Researcher: The target is an HPt domain-containing protein from Nitrosopumilus.

Target sequence: MSDEFLAVATREIGEDLAGLEAIFTICKNDRDVISNADNFQKHTHKIRGLAPMMGKASLGKISGSLDTLLKTVLPGNDVDGIFDLLSEILPFMKSLMADDACDFLAVEEKISKIQNVSN

Starting binder: NSMTAKEIQSLLAYMLKQVNEAQAEKGNSPAIEEFKKNYAVAKKLADELAKLKGEGAEVLRKITEKAFMKAFRAYIEVLKE

Folding the sequences together gives this model.
Amino acid sequence: MSDEFLAVATREIGEDLAGLEAIFTICKNDRDVISNADNFQKHTHKIRGLAPMMGKASLGKISGSLDTLLKTVLPGNDVDGIFDLLSEILPFMKSLMADDACDFLAVEEKISKIQNVSN
Amino acid sequence: NSMTAKEIQSLLAYMLKQVNEAQAEKGNSPAIEEFKKNYAVAKKLADELAKLKGEGAEVLRKITEKAFMKAFRAYIEVLKE
């Protein structure tokens, strides 16, 4: 495999995961998460576009689900539970870089519940 | 330690699909044009690499991987938009 491709893709995803963590660290509650949805979304957008190229299908799917939530559901809506959801999902996304075999289906189901509550 | 022609072709197709979706949503940009220019070169080389057997394949593969990396770096810039 091309060492340059792997190194560049891994660095980009790592920077985006760190960016998500940094934004979340300044959030205290659901309102803070919602207020920062655009900033979170910039990182989930990049991870969604890069992770499948590295064979990180689970990371790509979780990132895409979060990207949709951040882009289309959180703006302008009161969504209870998003802070707790991110506190669980962000460390899980980091572990998916190391081991794509983690059970992402349970996490994706939790994202779907948040999306449907705003319905 | 190296990419096959099929792997390069598949990744190029994936990137083009994402860039076309970005263009449909947000319109054209200099980053999108730069990606398409580099994509065209990498695509042609990858298609030739897929046909080539025997001697010369390693040289063509190295050239193709360099063109792929140019397209990939341009793709990253599209994603930042």

Modeller: All structures, and all judgements of whether a change helps binding, are computed rather than measured.

Researcher: How does F72Y compare with the starting binder, our baseline?

Modeller: It probably underperforms. The binder's Phe72, on helix 3, lies against the target's Phe5, Val8, Ala9, Leu50 and Met53. Tyrosine loses Ala9, and its hydroxyl may suit this nonpolar patch poorly.

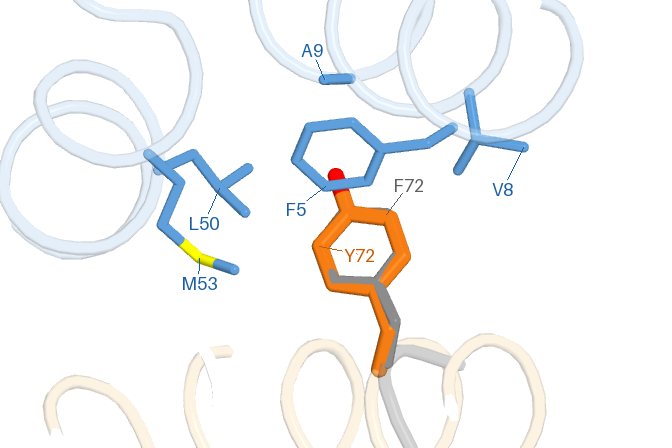
F72Y with target Phe5, Val8, Ala9, Leu50 and Met53; old side chains are gray, new ones orange and target residues blue. Each close-up shows one of several predicted models, with close polar atoms joined by dashes; only those that persist from model to model count as bonds in the text.

Researcher: What's the verdict on S2L+E7Q+E25D+M69Q?

Modeller: Unfavourable, with weaker predicted binding. The binder's Asp25 preserves the salt bridge to target Lys71, while its Leu2 and Gln7 form no lasting contact. Gln69 keeps methionine's target neighbours, Glu4 and Phe5, and adds Met1. A polar amide beside Phe5 could be the cost, but it isn't isolated.

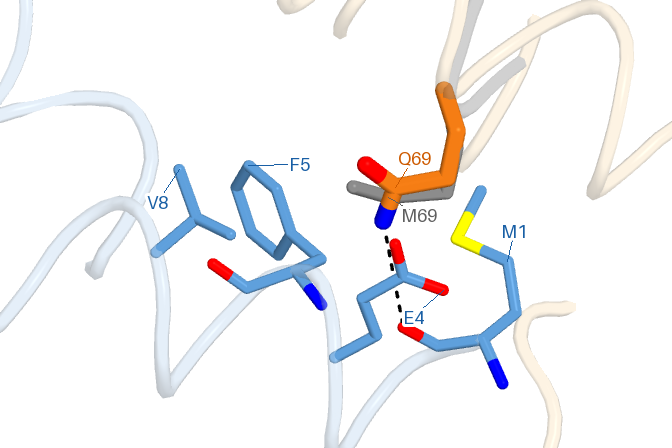
M69Q with target Met1, Glu4, Phe5 and Val8.

Researcher: Does F72S cost us any binding?

Modeller: Yes, a large loss is predicted. Serine reaches only Phe5 of the target's nonpolar patch, and binder Leu11 loses that same residue. Binder Ile76 picks up target Leu50, but removing the ring probably leaves a hollow.

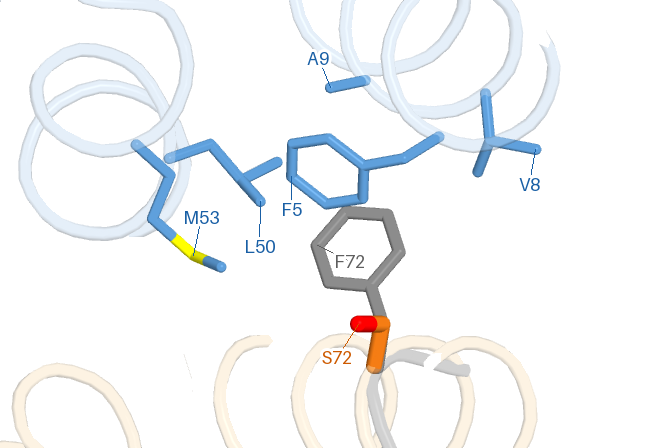
F72S with target Phe5, Val8, Ala9, Leu50 and Met53.

Researcher: How does L79H fare against the baseline?

Modeller: It probably falls far short. Late in helix 3, the binder's Leu79 rests on target Lys46, Gly49 and Leu50. Histidine only grazes target His45 and Lys46, suggesting that a flat, polar ring cannot replace leucine's hydrophobic fit.

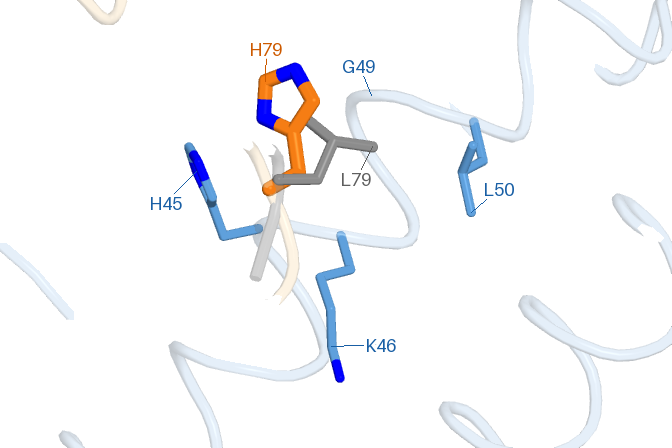
L79H with target His45, Lys46, Gly49 and Leu50.

Researcher: What's the call on A22E?

Modeller: Favourable: predicted binding improves. The binder's Ala22, on helix 1, has no stable partner, whereas glutamate hydrogen-bonds to target His45. Binder Tyr75 also gains target Leu50. The longer, polar side chain seems to add an anchor, and this mutant becomes the baseline.

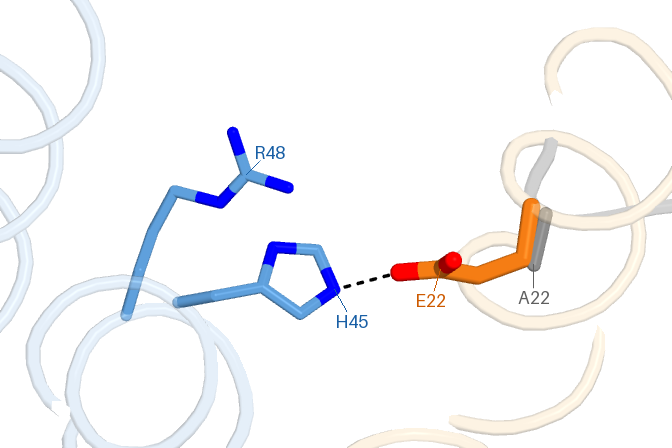
A22E with target His45 and Arg48.

Researcher: Do we lose anything with N1D+L11D+E22Q+F68W?

Modeller: Yes, modelled binding drops sharply. The binder's Asp11 gives up target Phe5 and puts a charge against Met53, a plausible culprit. Its Asp1 gains a backbone hydrogen bond to target Ser2 but sits near the like-charged Asp3. Gln22 still bonds to target His45, and Trp68 adds Met53, so the blame is hard to apportion.

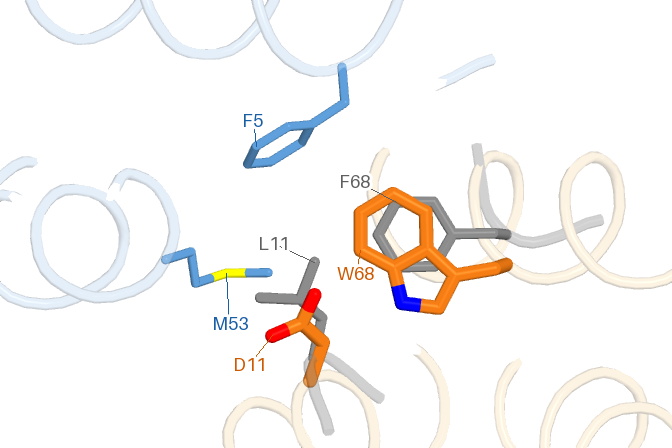
F68W and L11D with target Phe5 and Met53.

Researcher: How does S2F+E7D+L11I+I76W compare?

Modeller: It probably does far worse, and the prediction cannot place the binder reliably. In the baseline, binder Leu11 touches target Phe5 and Met53, and binder Ile76 touches target Glu12. A bulky tryptophan might crowd the interface, but there are no trustworthy new contacts to check.

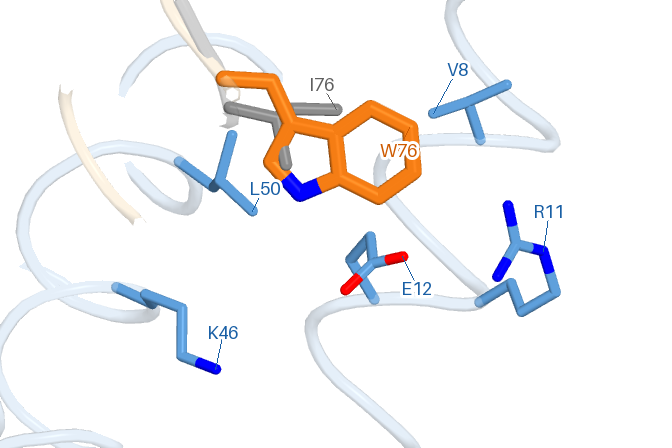
I76W with target Val8, Arg11, Glu12, Lys46 and Leu50.

Researcher: What's the verdict on Y39H+E65S+K80R+E81Q?

Modeller: Favourable, with stronger predicted binding. Like the lysine before it, binder Arg80 lies against the similarly charged target Lys46, but it adds a salt bridge to Glu12. Binder Ser65 gains target Met1, while His39 and Gln81 stay off the interface. The bridge may help, though no single change can claim the credit. All four enter the baseline.

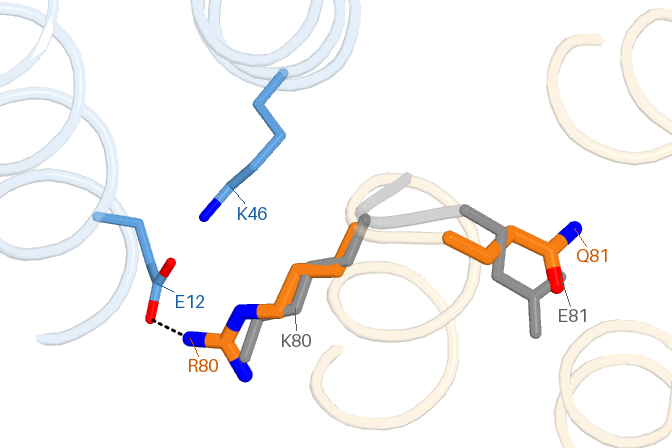
K80R and E81Q with target Glu12 and Lys46.

Researcher: Is there a cost to M3W+L11G+E22D+Y75R?

Modeller: Yes, a heavy one is expected. The binder's Tyr75 hydrogen-bonds to the backbone of target Gly49 and covers Leu50 and Met53; arginine merely brushes Gly49. Binder Gly11 loses nearly all of leucine's packing, Asp22 scarcely reaches target His45, and Tyr14 loses its own bond to Gly49. Binder Trp3 finds target Phe5, apparently too little to compensate.

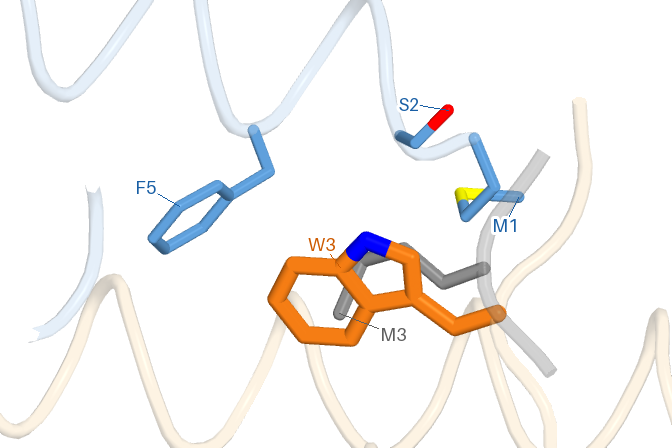
M3W with target Met1, Ser2 and Phe5.

Researcher: How does F72H measure up?

Modeller: It probably trails the baseline. Histidine holds target Phe5 and Met53 but loses Val8, Ala9 and Leu50. Together with tyrosine and serine, it suggests that this site wants a ring both large and nonpolar.

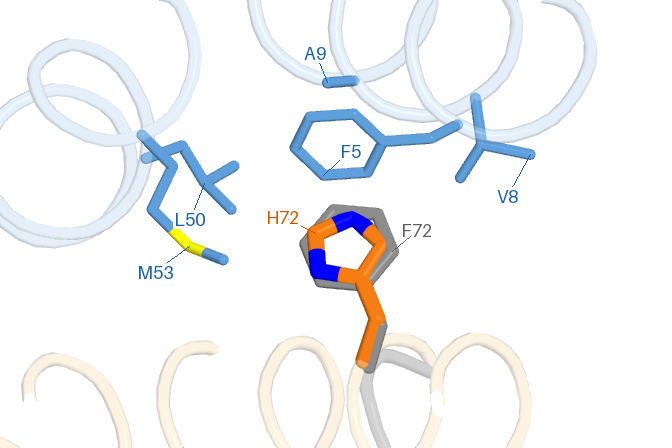
F72H with target Phe5, Val8, Ala9, Leu50 and Met53.

Researcher: And the verdict on L11I?

Modeller: Unfavourable: predicted binding weakens. Both side chains touch target Phe5 and Met53, so the contacts don't explain it. Isoleucine branches nearer the backbone, which may suit helix 1 or the local packing less well.

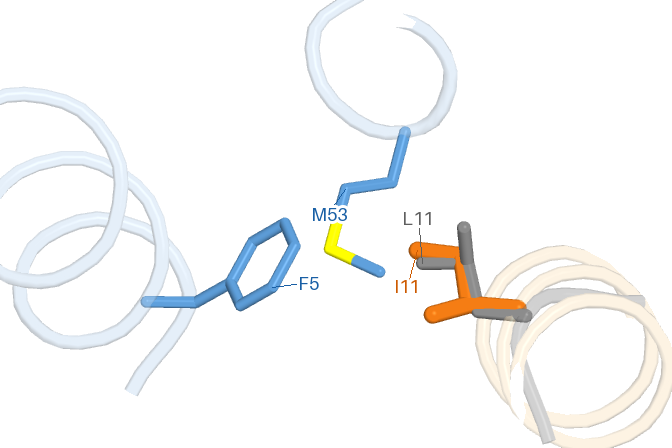
L11I with target Phe5 and Met53.

Researcher: Does L60K cost us anything?

Modeller: No, it is predicted to gain binding. Neither side chain at this helix 3 position engages the target, so the effect is presumably indirect. Binder Tyr14 gains packing against target Gly49, and binder Met69 against target Val8. Lys60 joins the baseline.

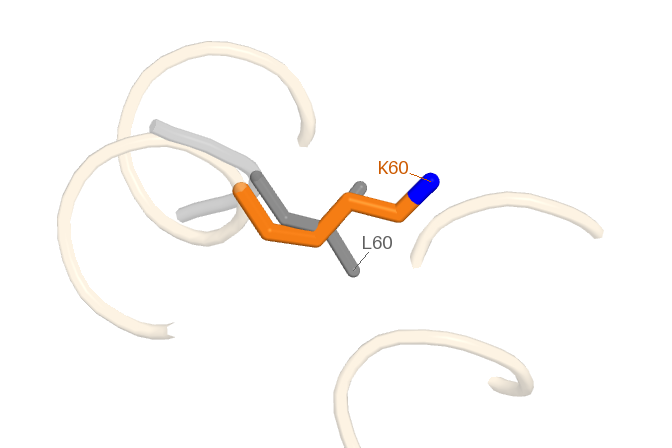
L60K, with no target residue near enough to draw.

Researcher: Where does R73N stand against the baseline?

Modeller: It probably matches it. The binder's Arg73 forms a salt bridge with target Glu4, whereas asparagine only skims Val8. That bridge seems dispensable, perhaps because water competes for the charges. The baseline keeps arginine.

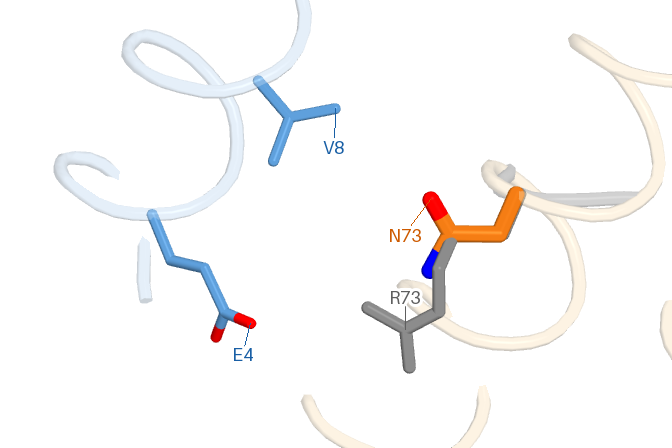
R73N with target Glu4 and Val8.

Researcher: What's the call on N28T+S65E+A74D+R80K?

Modeller: Neutral, with predicted binding about unchanged, so the baseline stands. Binder Lys80 drops the bridge to target Glu12, and Tyr14 loses its hydrogen bond to the backbone of target Arg48. Binder Glu65 grazes target Ser2, while Thr28 and Asp74 find no partner. Unless the changes offset one another, the Glu12 bridge isn't essential either.

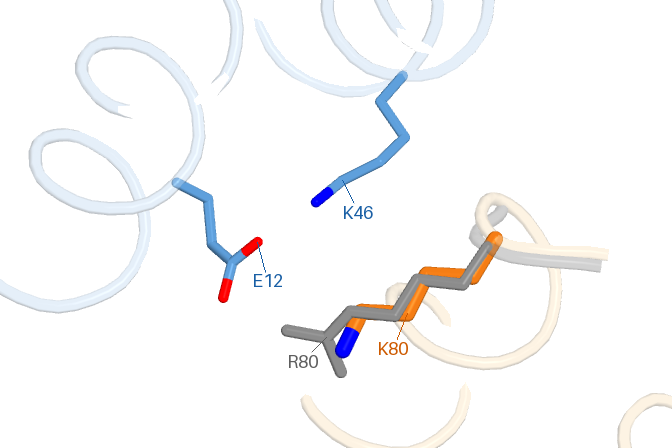
R80K with target Glu12 and Lys46.

Researcher: Do we give up binding with E22H+M69L+R73H+Y75Q?

Modeller: Yes, a great deal, by the prediction. Binder His22 keeps the hydrogen bond to target His45, Leu69 loses target Val8, and His73 trades the Glu4 bridge for Val8. Binder Gln75 loses the bond to target Gly49 and hardly meets Leu50 or Met53. Since the bridge looks expendable, I suspect the missing tyrosine, though it is never replaced alone.

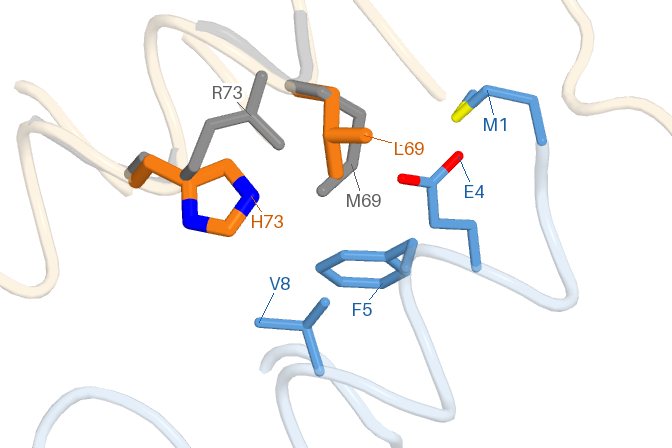
M69L and R73H with target Met1, Glu4, Phe5 and Val8.

Researcher: How does E22D compare by itself?

Modeller: It probably equals the baseline, which keeps glutamate. Aspartate still hydrogen-bonds to target His45, so a shorter acid appears sufficient. E22D alone is therefore unlikely to explain the earlier loss with M3W+L11G+E22D+Y75R.

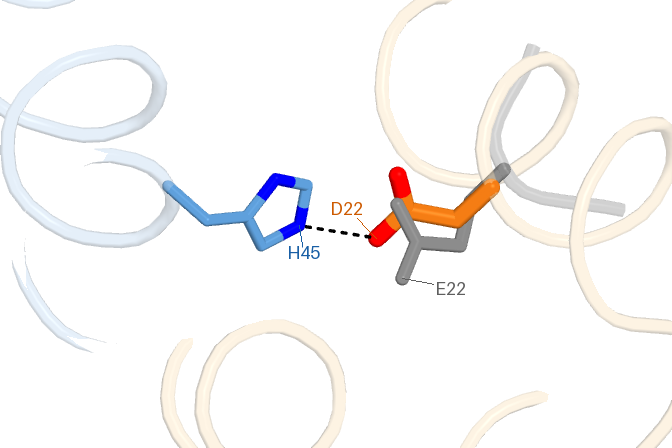
E22D with target His45.

Researcher: What's the verdict on F68V?

Modeller: Unfavourable, with lower predicted binding. The binder's Phe68 leans on target Phe5, and valine seems too short to reach. Binder Met3 and Tyr14 also lose packing against target Ser2 and Gly49, respectively.

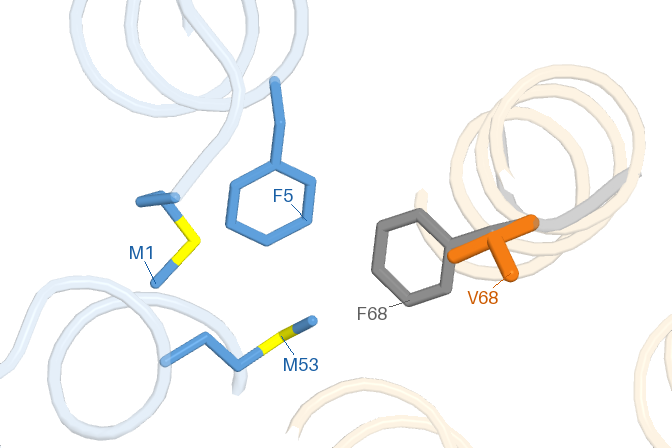
F68V with target Met1, Phe5 and Met53.

Researcher: Which design comes out best overall?

Modeller: The one carrying A22E+Y39H+L60K+E65S+K80R+E81Q. It is predicted to bind far better than the start, with a confidently modelled interface.

Final binder: NSMTAKEIQSLLAYMLKQVNEEQAEKGNSPAIEEFKKNHAVAKKLADELAKLKGEGAEVKRKITSKAFMKAFRAYIEVLRQ

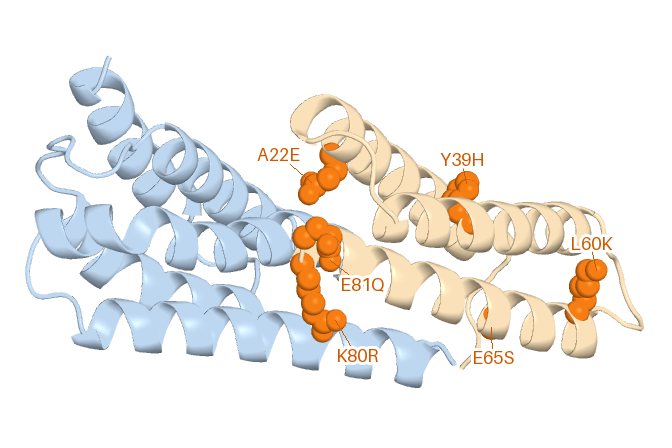
The final complex, with the target pale blue, the binder pale orange and side chains differing from the start as orange spheres.

Researcher: What does this target want from a binder?

Modeller: The predictions favour nonpolar cover for the target's Phe5, Val8, Ala9, Leu50 and Met53. On the binder, that means phenylalanine at 72, leucine at 11 and 79, and a large ring at 68. The binder's Tyr14 and Tyr75 add hydrogen bonds to the target backbone around Gly49, although neither is tested alone.

They also favour an acid of either length at binder position 22, facing target His45, and lysine over leucine at 60, away from the interface. The salt bridges from binder positions 73 and 80 look optional. Avoid small or polar replacements in the hydrophobic contact area, where even an added hydroxyl at 72 or a shifted branch at 11 lowers predicted binding.